# Tuning a minibinder against a Micromonosporaceae kinase

A glutamate stands out among the alanines, leucines and valines on one helical face of this target, a kinase from Micromonosporaceae. A 75-residue minibinder is modelled against that face and its neighbouring loops.

Target sequence: MADYLVLVNGLPGSGKTTLANQLASAMDVPLICKDVLKEAMAAALPGIPTTAFGVVASQAMWELAAATHGLVILESWWFKPRDLGYVHDGLRRCASPAAIEIWCDVPASLARERYRNRRRAALYNDDRQLAESWPRWAAEAEPLGVAARIMVRTDRPVPVAKLVDEISTTFGLP

Starting binder: DILQEFLEILRDFLRAGATPEAAAEFRRQFRSLLRKHGYSGGDDDDDDDEDDPVVKAERAIIKQVAAAVAARQQQ

Computed backbone of the complex, before any changes:
Amino acid sequence: MADYLVLVNGLPGSGKTTLANQLASAMDVPLICKDVLKEAMAAALPGIPTTAFGVVASQAMWELAAATHGLVILESWWFKPRDLGYVHDGLRRCASPAAIEIWCDVPASLARERYRNRRRAALYNDDRQLAESWPRWAAEAEPLGVAARIMVRTDRPVPVAKLVDEISTTFGLP
Amino acid sequence: DILQEFLEILRDFLRAGATPEAAAEFRRQFRSLLRKHGYSGGDDDDDDDEDDPVVKAERAIIKQVAAAVAARQQQ
Repeated sequence: MADYLVLVNGLPGSGKTTLANQLASAMDVPLICKDVLKEAMAAALPGIPTTAFGVVASQAMWELAAATHGLVILESWWFKPRDLGYVHDGLRRCASPAAIEIWCDVPASLARERYRNRRRAALYNDDRQLAESWPRWAAEAEPLGVAARIMVRTDRPVPVAKLVDEISTTFGLP
Repeated sequence: DILQEFLEILRDFLRAGATPEAAAEFRRQFRSLLRKHGYSGGDDDDDDDEDDPVVKAERAIIKQVAAAVAARQQQ
């Protein structure tokens, strides 16, 4: 089971995937991205509702975290009203490791613009689902609050080495 | 439920570890699961199509399993 978890959270388009990759590279630790798993399964299994893939991808992510050791970075959009209970269950599955939540802090409008521009360029088919969900996400997005929290501005270059030092200090690691 | 069966296949892969043999077994089980439920499972003998959604899914999952298991094996 993982001994330390770093939860990288933020709205779609907040830069959380870029930050998570930078951290995983700098710390030389595994990164598990829920959307990589979700999109892989959805592409192989056309015709299943998107909500079902979200739940299963989340379960798969926590299975992977439970099967490793050391520090692991988990990257996902966790919407607190929907996901808090699932995250508590995931933490219990990992035997309640030491954890940090990194919140990728950007204005919701900038995150939406970035997300739409990527999807528009890629011609994705779930624009209707995004339009239905985004108002509530923008209004209610906040850190889960399940762990020690680090707020990171991701609308500007992130000082990754300083962030690594802050994570290490918080976990009491050298 | 096909998604719960998928999770069981993933658990088996994680228990077996990130060896080429375990990855090959995962691919066989995943493709068998897809065929059982009426999806295209790809060719058992030919997986060179980089645009095949099944091949892409297998590659993404195997990569994340290998990373998680490699951290475990450093113990």

All structures and effects on binding here come from computational prediction, not measurement. Mutations are always in the binder, target residues are labelled as such, and each variant is built on and compared with the best design so far.

## 1. L34W/P53I

L34W/P53I is expected to be a much weaker binder. Originally, L34 rests against target L45 and P53 against target A43. The variant cannot be placed reliably, so crowding by tryptophan or a changed helix 3 is only a guess.

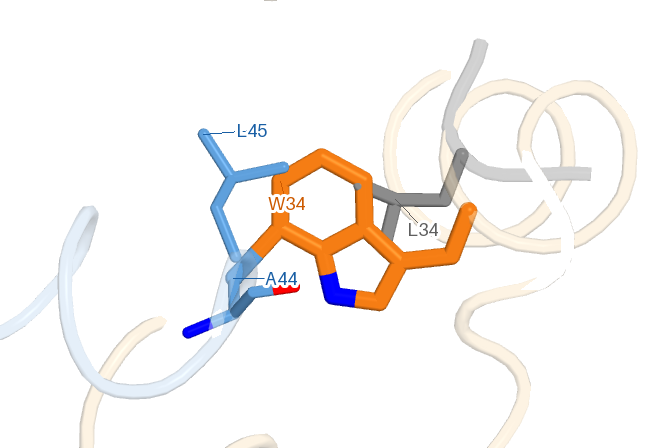
L34W near target A44 and L45, with the old side chain gray, the new one orange and target residues blue. Only one of the repeated predictions is pictured each time, with dashes for its possible hydrogen bonds; a bond that most other predictions lack is treated as absent in the text.

## 2. L3F/L14I

With L3F/L14I, predicted binding is greatly improved, and both mutations carry forward. F3 retains target F53 and V56 but loses target A52, while I14 retains target E63 and L64 but loses target A67. Binder Y39 also gives up a hydrogen bond to the backbone of target P46.

These contacts do not explain the gain. An aromatic ring beside target F53 may fit better, but either mutation could be responsible.

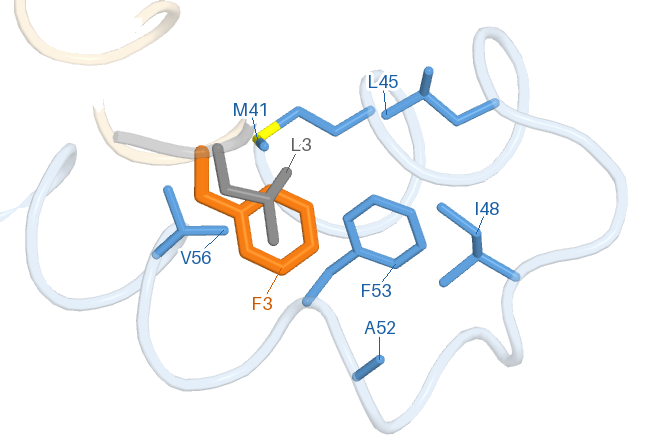
L3F beside target A52, F53 and V56.

## 3. F3P/Q4E/A57E

F3P/Q4E/A57E ranks far lower, with no dependable binding geometry. Proline removes the ring that met target F53 and V56 and may disturb helix 1. Q4 only grazed target Q59, whereas A57 sat against target A40, where a larger, charged side chain could be hard to accommodate.

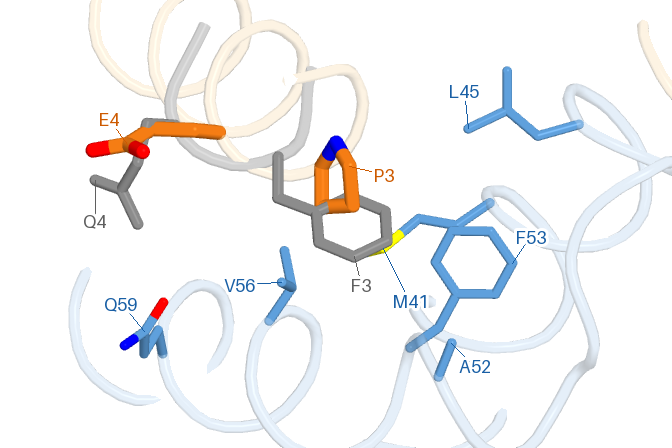
F3P and Q4E with target F53, V56 and Q59.

## 4. F6Y/A67Y

F6Y/A67Y is predicted to diminish binding. Y6 keeps target M41 and adds target L45. Binder A67 barely reached target P30, while Y67 lies against target P30 and L31 and hydrogen-bonds to the backbone of target V29.

Meanwhile, binder Q64 shifts its hydrogen bond from the backbone of target C33 to that of target L31. This shift, or a hydroxyl in greasy surroundings at position 6, may outweigh the added contacts.

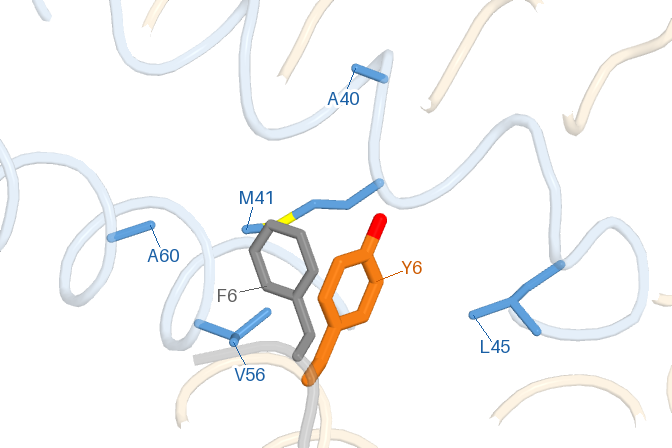
F6Y near target M41 and L45.

## 5. F3R/A60S/A71R

For F3R/A60S/A71R, predicted binding is sharply reduced. R3 still meets target F53 and hydrogen-bonds to the backbone of target A52, but both it and binder L7 lose target V56. S60 still skims target V36 and A40, and R71 stays on target P30. Poorer hydrophobic coverage by helix 1 is a plausible cause.

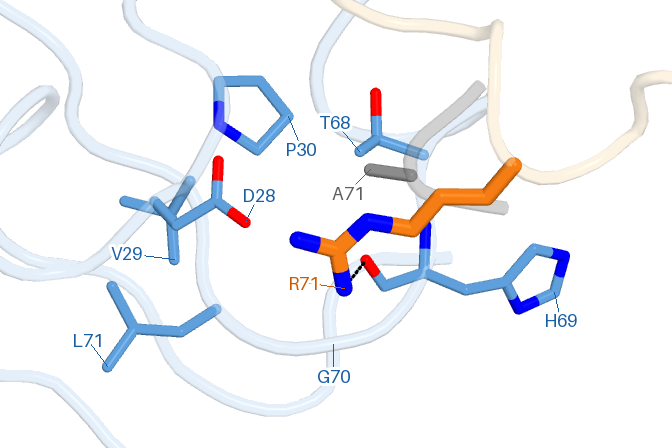
A71R near target D28, P30 and H69.

## 6. L34V/Q64L

L34V/Q64L is expected to hurt badly. The shorter V34 keeps target L45 but loses target A44. Leucine at binder position 64 retains target V36 and L37, but loses target I32 and cannot make glutamine's hydrogen bond to the backbone of target C33. That amide may help position helix 3, since binder R72 also loses its bond to the backbone of target A67.

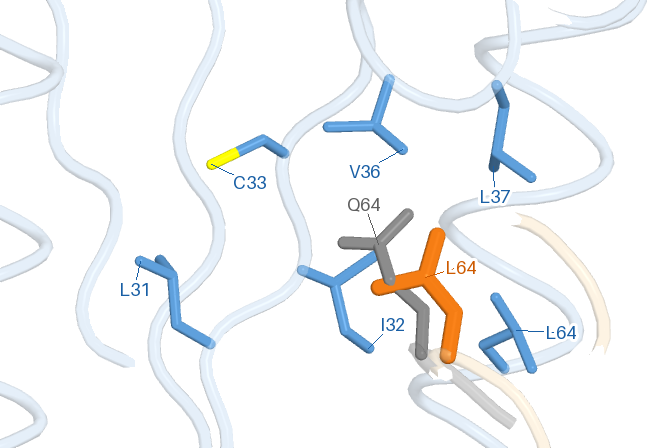
Q64L among target I32, C33, V36 and L37.

## 7. A71T/R72T

A71T/R72T leaves predicted binding essentially unchanged and is not kept. T71 touches target P30 as alanine did. T72 keeps target H69 but gives up target T68 and the hydrogen bond to the backbone of target A67, suggesting that this bond is dispensable.

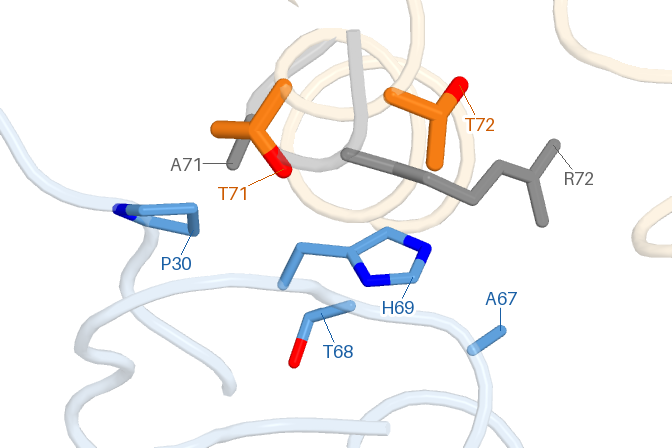
A71T and R72T with target P30, A67, T68 and H69.

## 8. V65T/Q73N

V65T/Q73N is expected to be a stronger binder and becomes the best design so far. Threonine, branched like valine, preserves the contact with target L64, and neither residue at position 73 touches the target steadily. Elsewhere, I14 regains target A67 and Q75 reaches target H69, while R72 loses its hydrogen bond to target A67. The benefit may come from a small resettling of the interface.

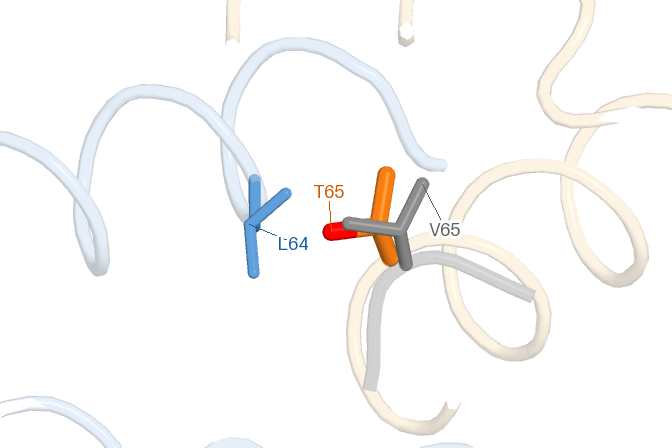
V65T beside target L64.

## 9. L10M/R72V

L10M/R72V ranks lower. L10 sat against target A60, which methionine only brushes, and V72 keeps target T68 but loses target H69. Binder I14 also loses target A67, and the A68 backbone loses its hydrogen bond to target T68. Compact leucine may seat helix 1 better than flexible methionine.

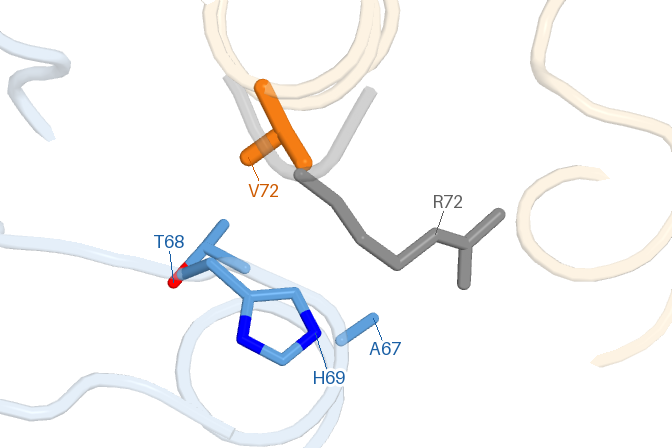
R72V near target A67, T68 and H69.

## 10. T65S/A68R/R72E

Predicted binding is greatly reduced by T65S/A68R/R72E, and the modelled placement is unreliable. Previously, T65 met target L64, the A68 backbone bonded to target T68, and R72 lay against target T68 and H69. Arginine may be too large where the binder backbone comes so close, though the other mutations could also contribute.

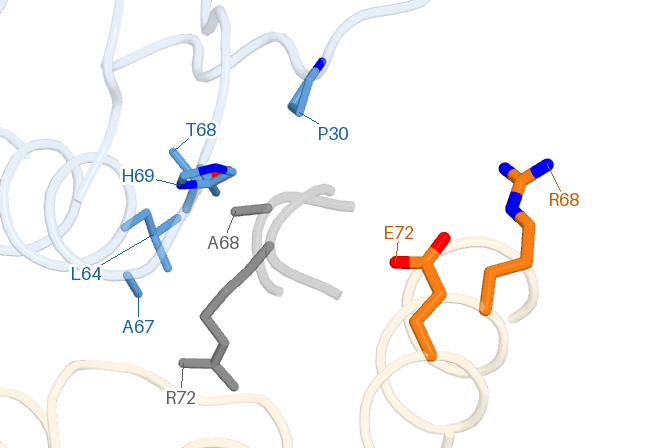
A68R and R72E laid onto the earlier design's pose, near target P30, T68 and H69.

## 11. L34M/A68L/Q75I

L34M/A68L/Q75I is expected to bind far more weakly. The replaced residues contacted target L45, T68 and H69, respectively, and the new arrangement is too uncertain to read. A larger side chain at position 68 is again a suspect, although it is not tested alone.

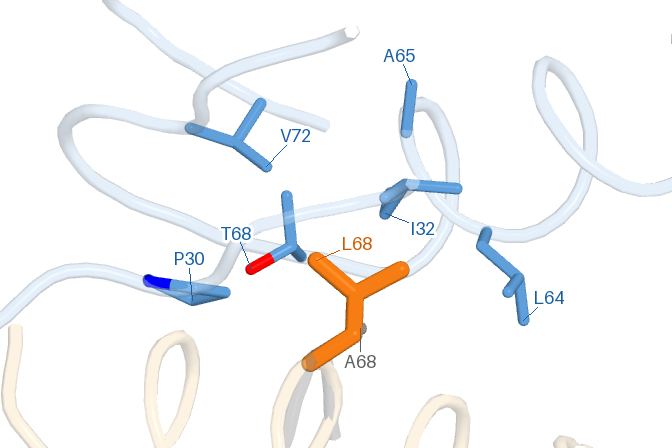
A68L superimposed on the earlier design's pose, among target P30, I32, L64 and T68.

## 12. G17A/Y39F/K56R

G17A/Y39F/K56R ranks about the same, so it is not adopted. F39 keeps tyrosine's contacts with target L45 and P46 and adds target I48, suggesting that the hydroxyl is unnecessary. Positions 17 and 56 have no consistent target contact before or after.

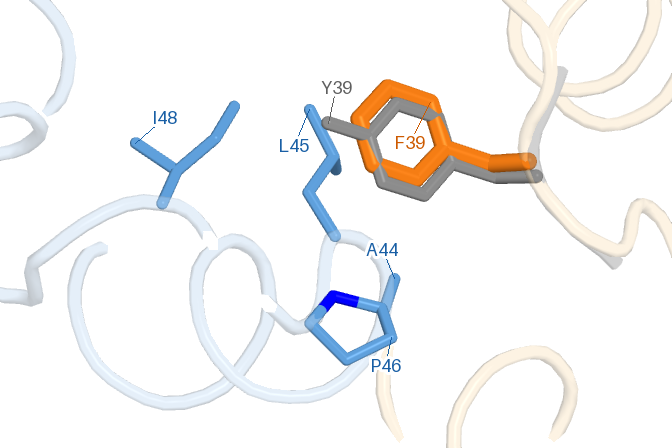
Y39F beside target L45, P46 and I48.

## 13. Y39F/G41A/A71G

Y39F/G41A/A71G is predicted to boost binding, and all three mutations carry forward. F39 again adds target I48, position 41 still has no steady partner, and G71 eases away from target P30.

The binder's tail rearranges. R72 leaves target T68 and H69 for a salt bridge with target D28, while N73 meets target A24 and hydrogen-bonds with target D28 and V29. Binder A68 also gains target L64. Since variant 12 contains Y39F without a gain, glycine's flexibility is an attractive explanation, though G41A may contribute.

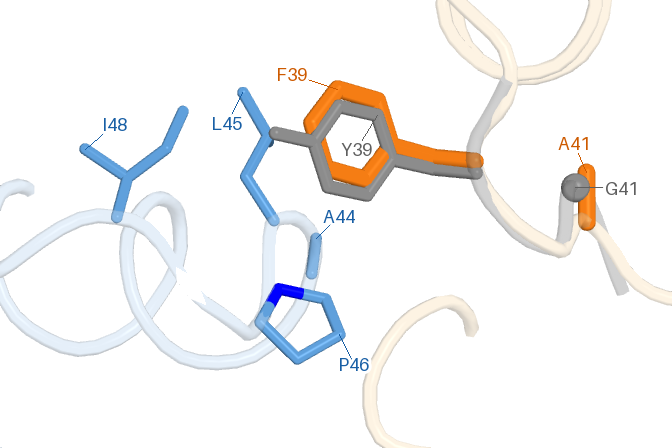
Y39F and G41A with target A44, L45, P46 and I48.

## 14. L7Y/I14N/R72I

L7Y/I14N/R72I is expected to hurt severely. Y7 trades target V56 and A60 for a hydrogen bond to target E63, and binder R11 loses its salt bridge to that glutamate. N14 keeps only target L64, and I72 loses the salt bridge to target D28. The new hydrogen bond seems a poor exchange for the lost packing and charge pairs.

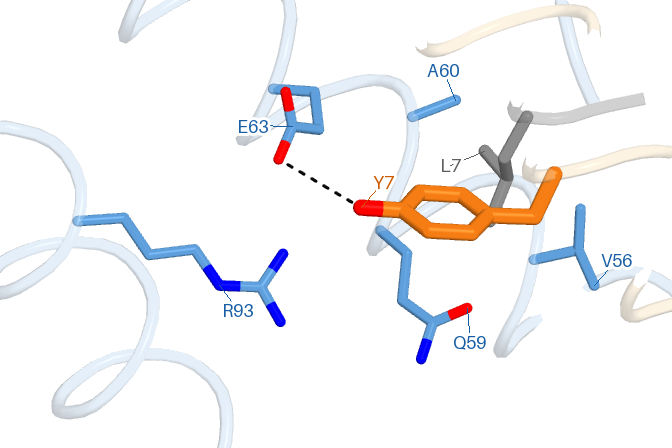
L7Y among target V56, Q59, A60 and E63.

## 15. F30Y/L34Y/N73I

F30Y/L34Y/N73I ranks much lower and yields no trustworthy complex. F30 and L34 covered target A44 and L45, where tyrosines may be too bulky or polar. Isoleucine also lacks the amide that N73 used to bond to the backbone of target V29.

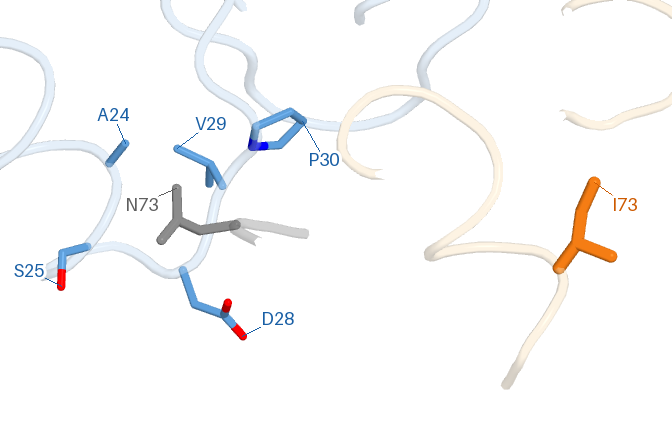
N73I laid onto the earlier design's pose, near target A24, D28 and V29.

## 16. F39W/A68N

With F39W/A68N, predicted binding is strongly reduced. W39 has the same partners as phenylalanine. N68 keeps its backbone bond to target T68 but moves from target L64 to target I32, and N73 loses its bond to target V29. Extra bulk at position 68 may displace the tail, though tryptophan cannot be ruled out.

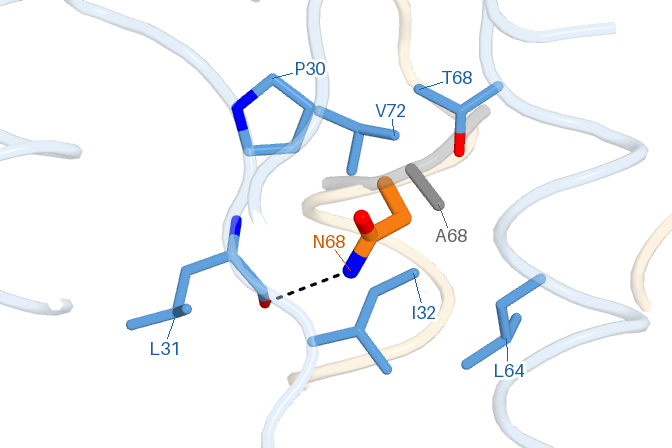
A68N among target I32, L64 and T68.

## 17. L10M/R72D

L10M/R72D is expected to be a weaker binder. M10 keeps target L64 but loses target A60, echoing variant 9. D72 replaces the salt bridge to target D28 with a potentially repulsive like charge, and N73 loses its bond to target V29.

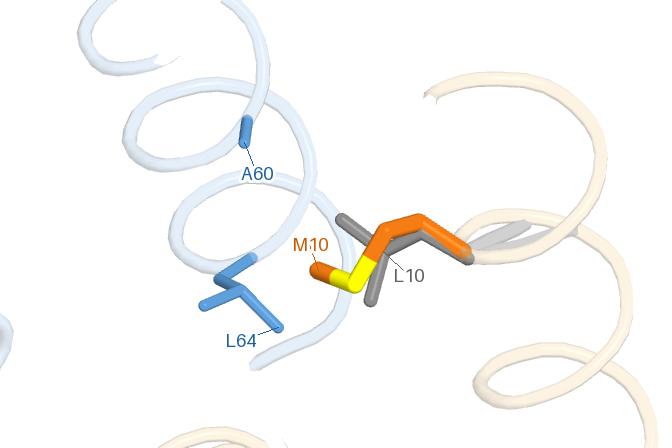
L10M beside target A60 and L64.

## What this target wants from a binder

The overall best is variant 13, which carries L3F/L14I/Y39F/G41A/V65T/A71G/Q73N. It ranks far higher than the start and has a confidently predicted interface.

Final binder: DIFQEFLEILRDFIRAGATPEAAAEFRRQFRSLLRKHGFSAGDDDDDDDEDDPVVKAERAIIKQTAAAVAGRNQQ

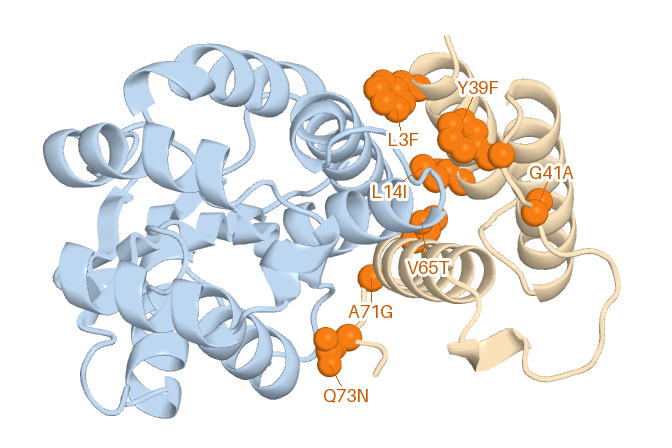
The final complex, with the target pale blue, the binder pale orange and side chains that differ from the start as orange spheres.

The predictions favor a hydrophobic face on helix 1: aromatic F3 against target F53 and V56, F6 against target M41, and aliphatic L7, L10 and I14 along target V56 to A67. Beside them, R11 pairs with target E63. Nonpolar I2, F30, L34 and F39 cover the patch from target A44 to I48.

Along helix 3, they favor small alanines at positions 57 and 68, T65 against target L64, and the Q64 amide bonded to the backbone of target C33. The preferred tail combines a flexible G71, a positive R72 near target D28, and an N73 amide reaching the backbone of target V29.

Because the mutations come in groups, the cautions are inferences. The predictions argue against enlarging A68, replacing L34 or L10, putting proline or polar residues on the hydrophobic face of helix 1, and swapping the amides at positions 64 and 73 for hydrophobic side chains.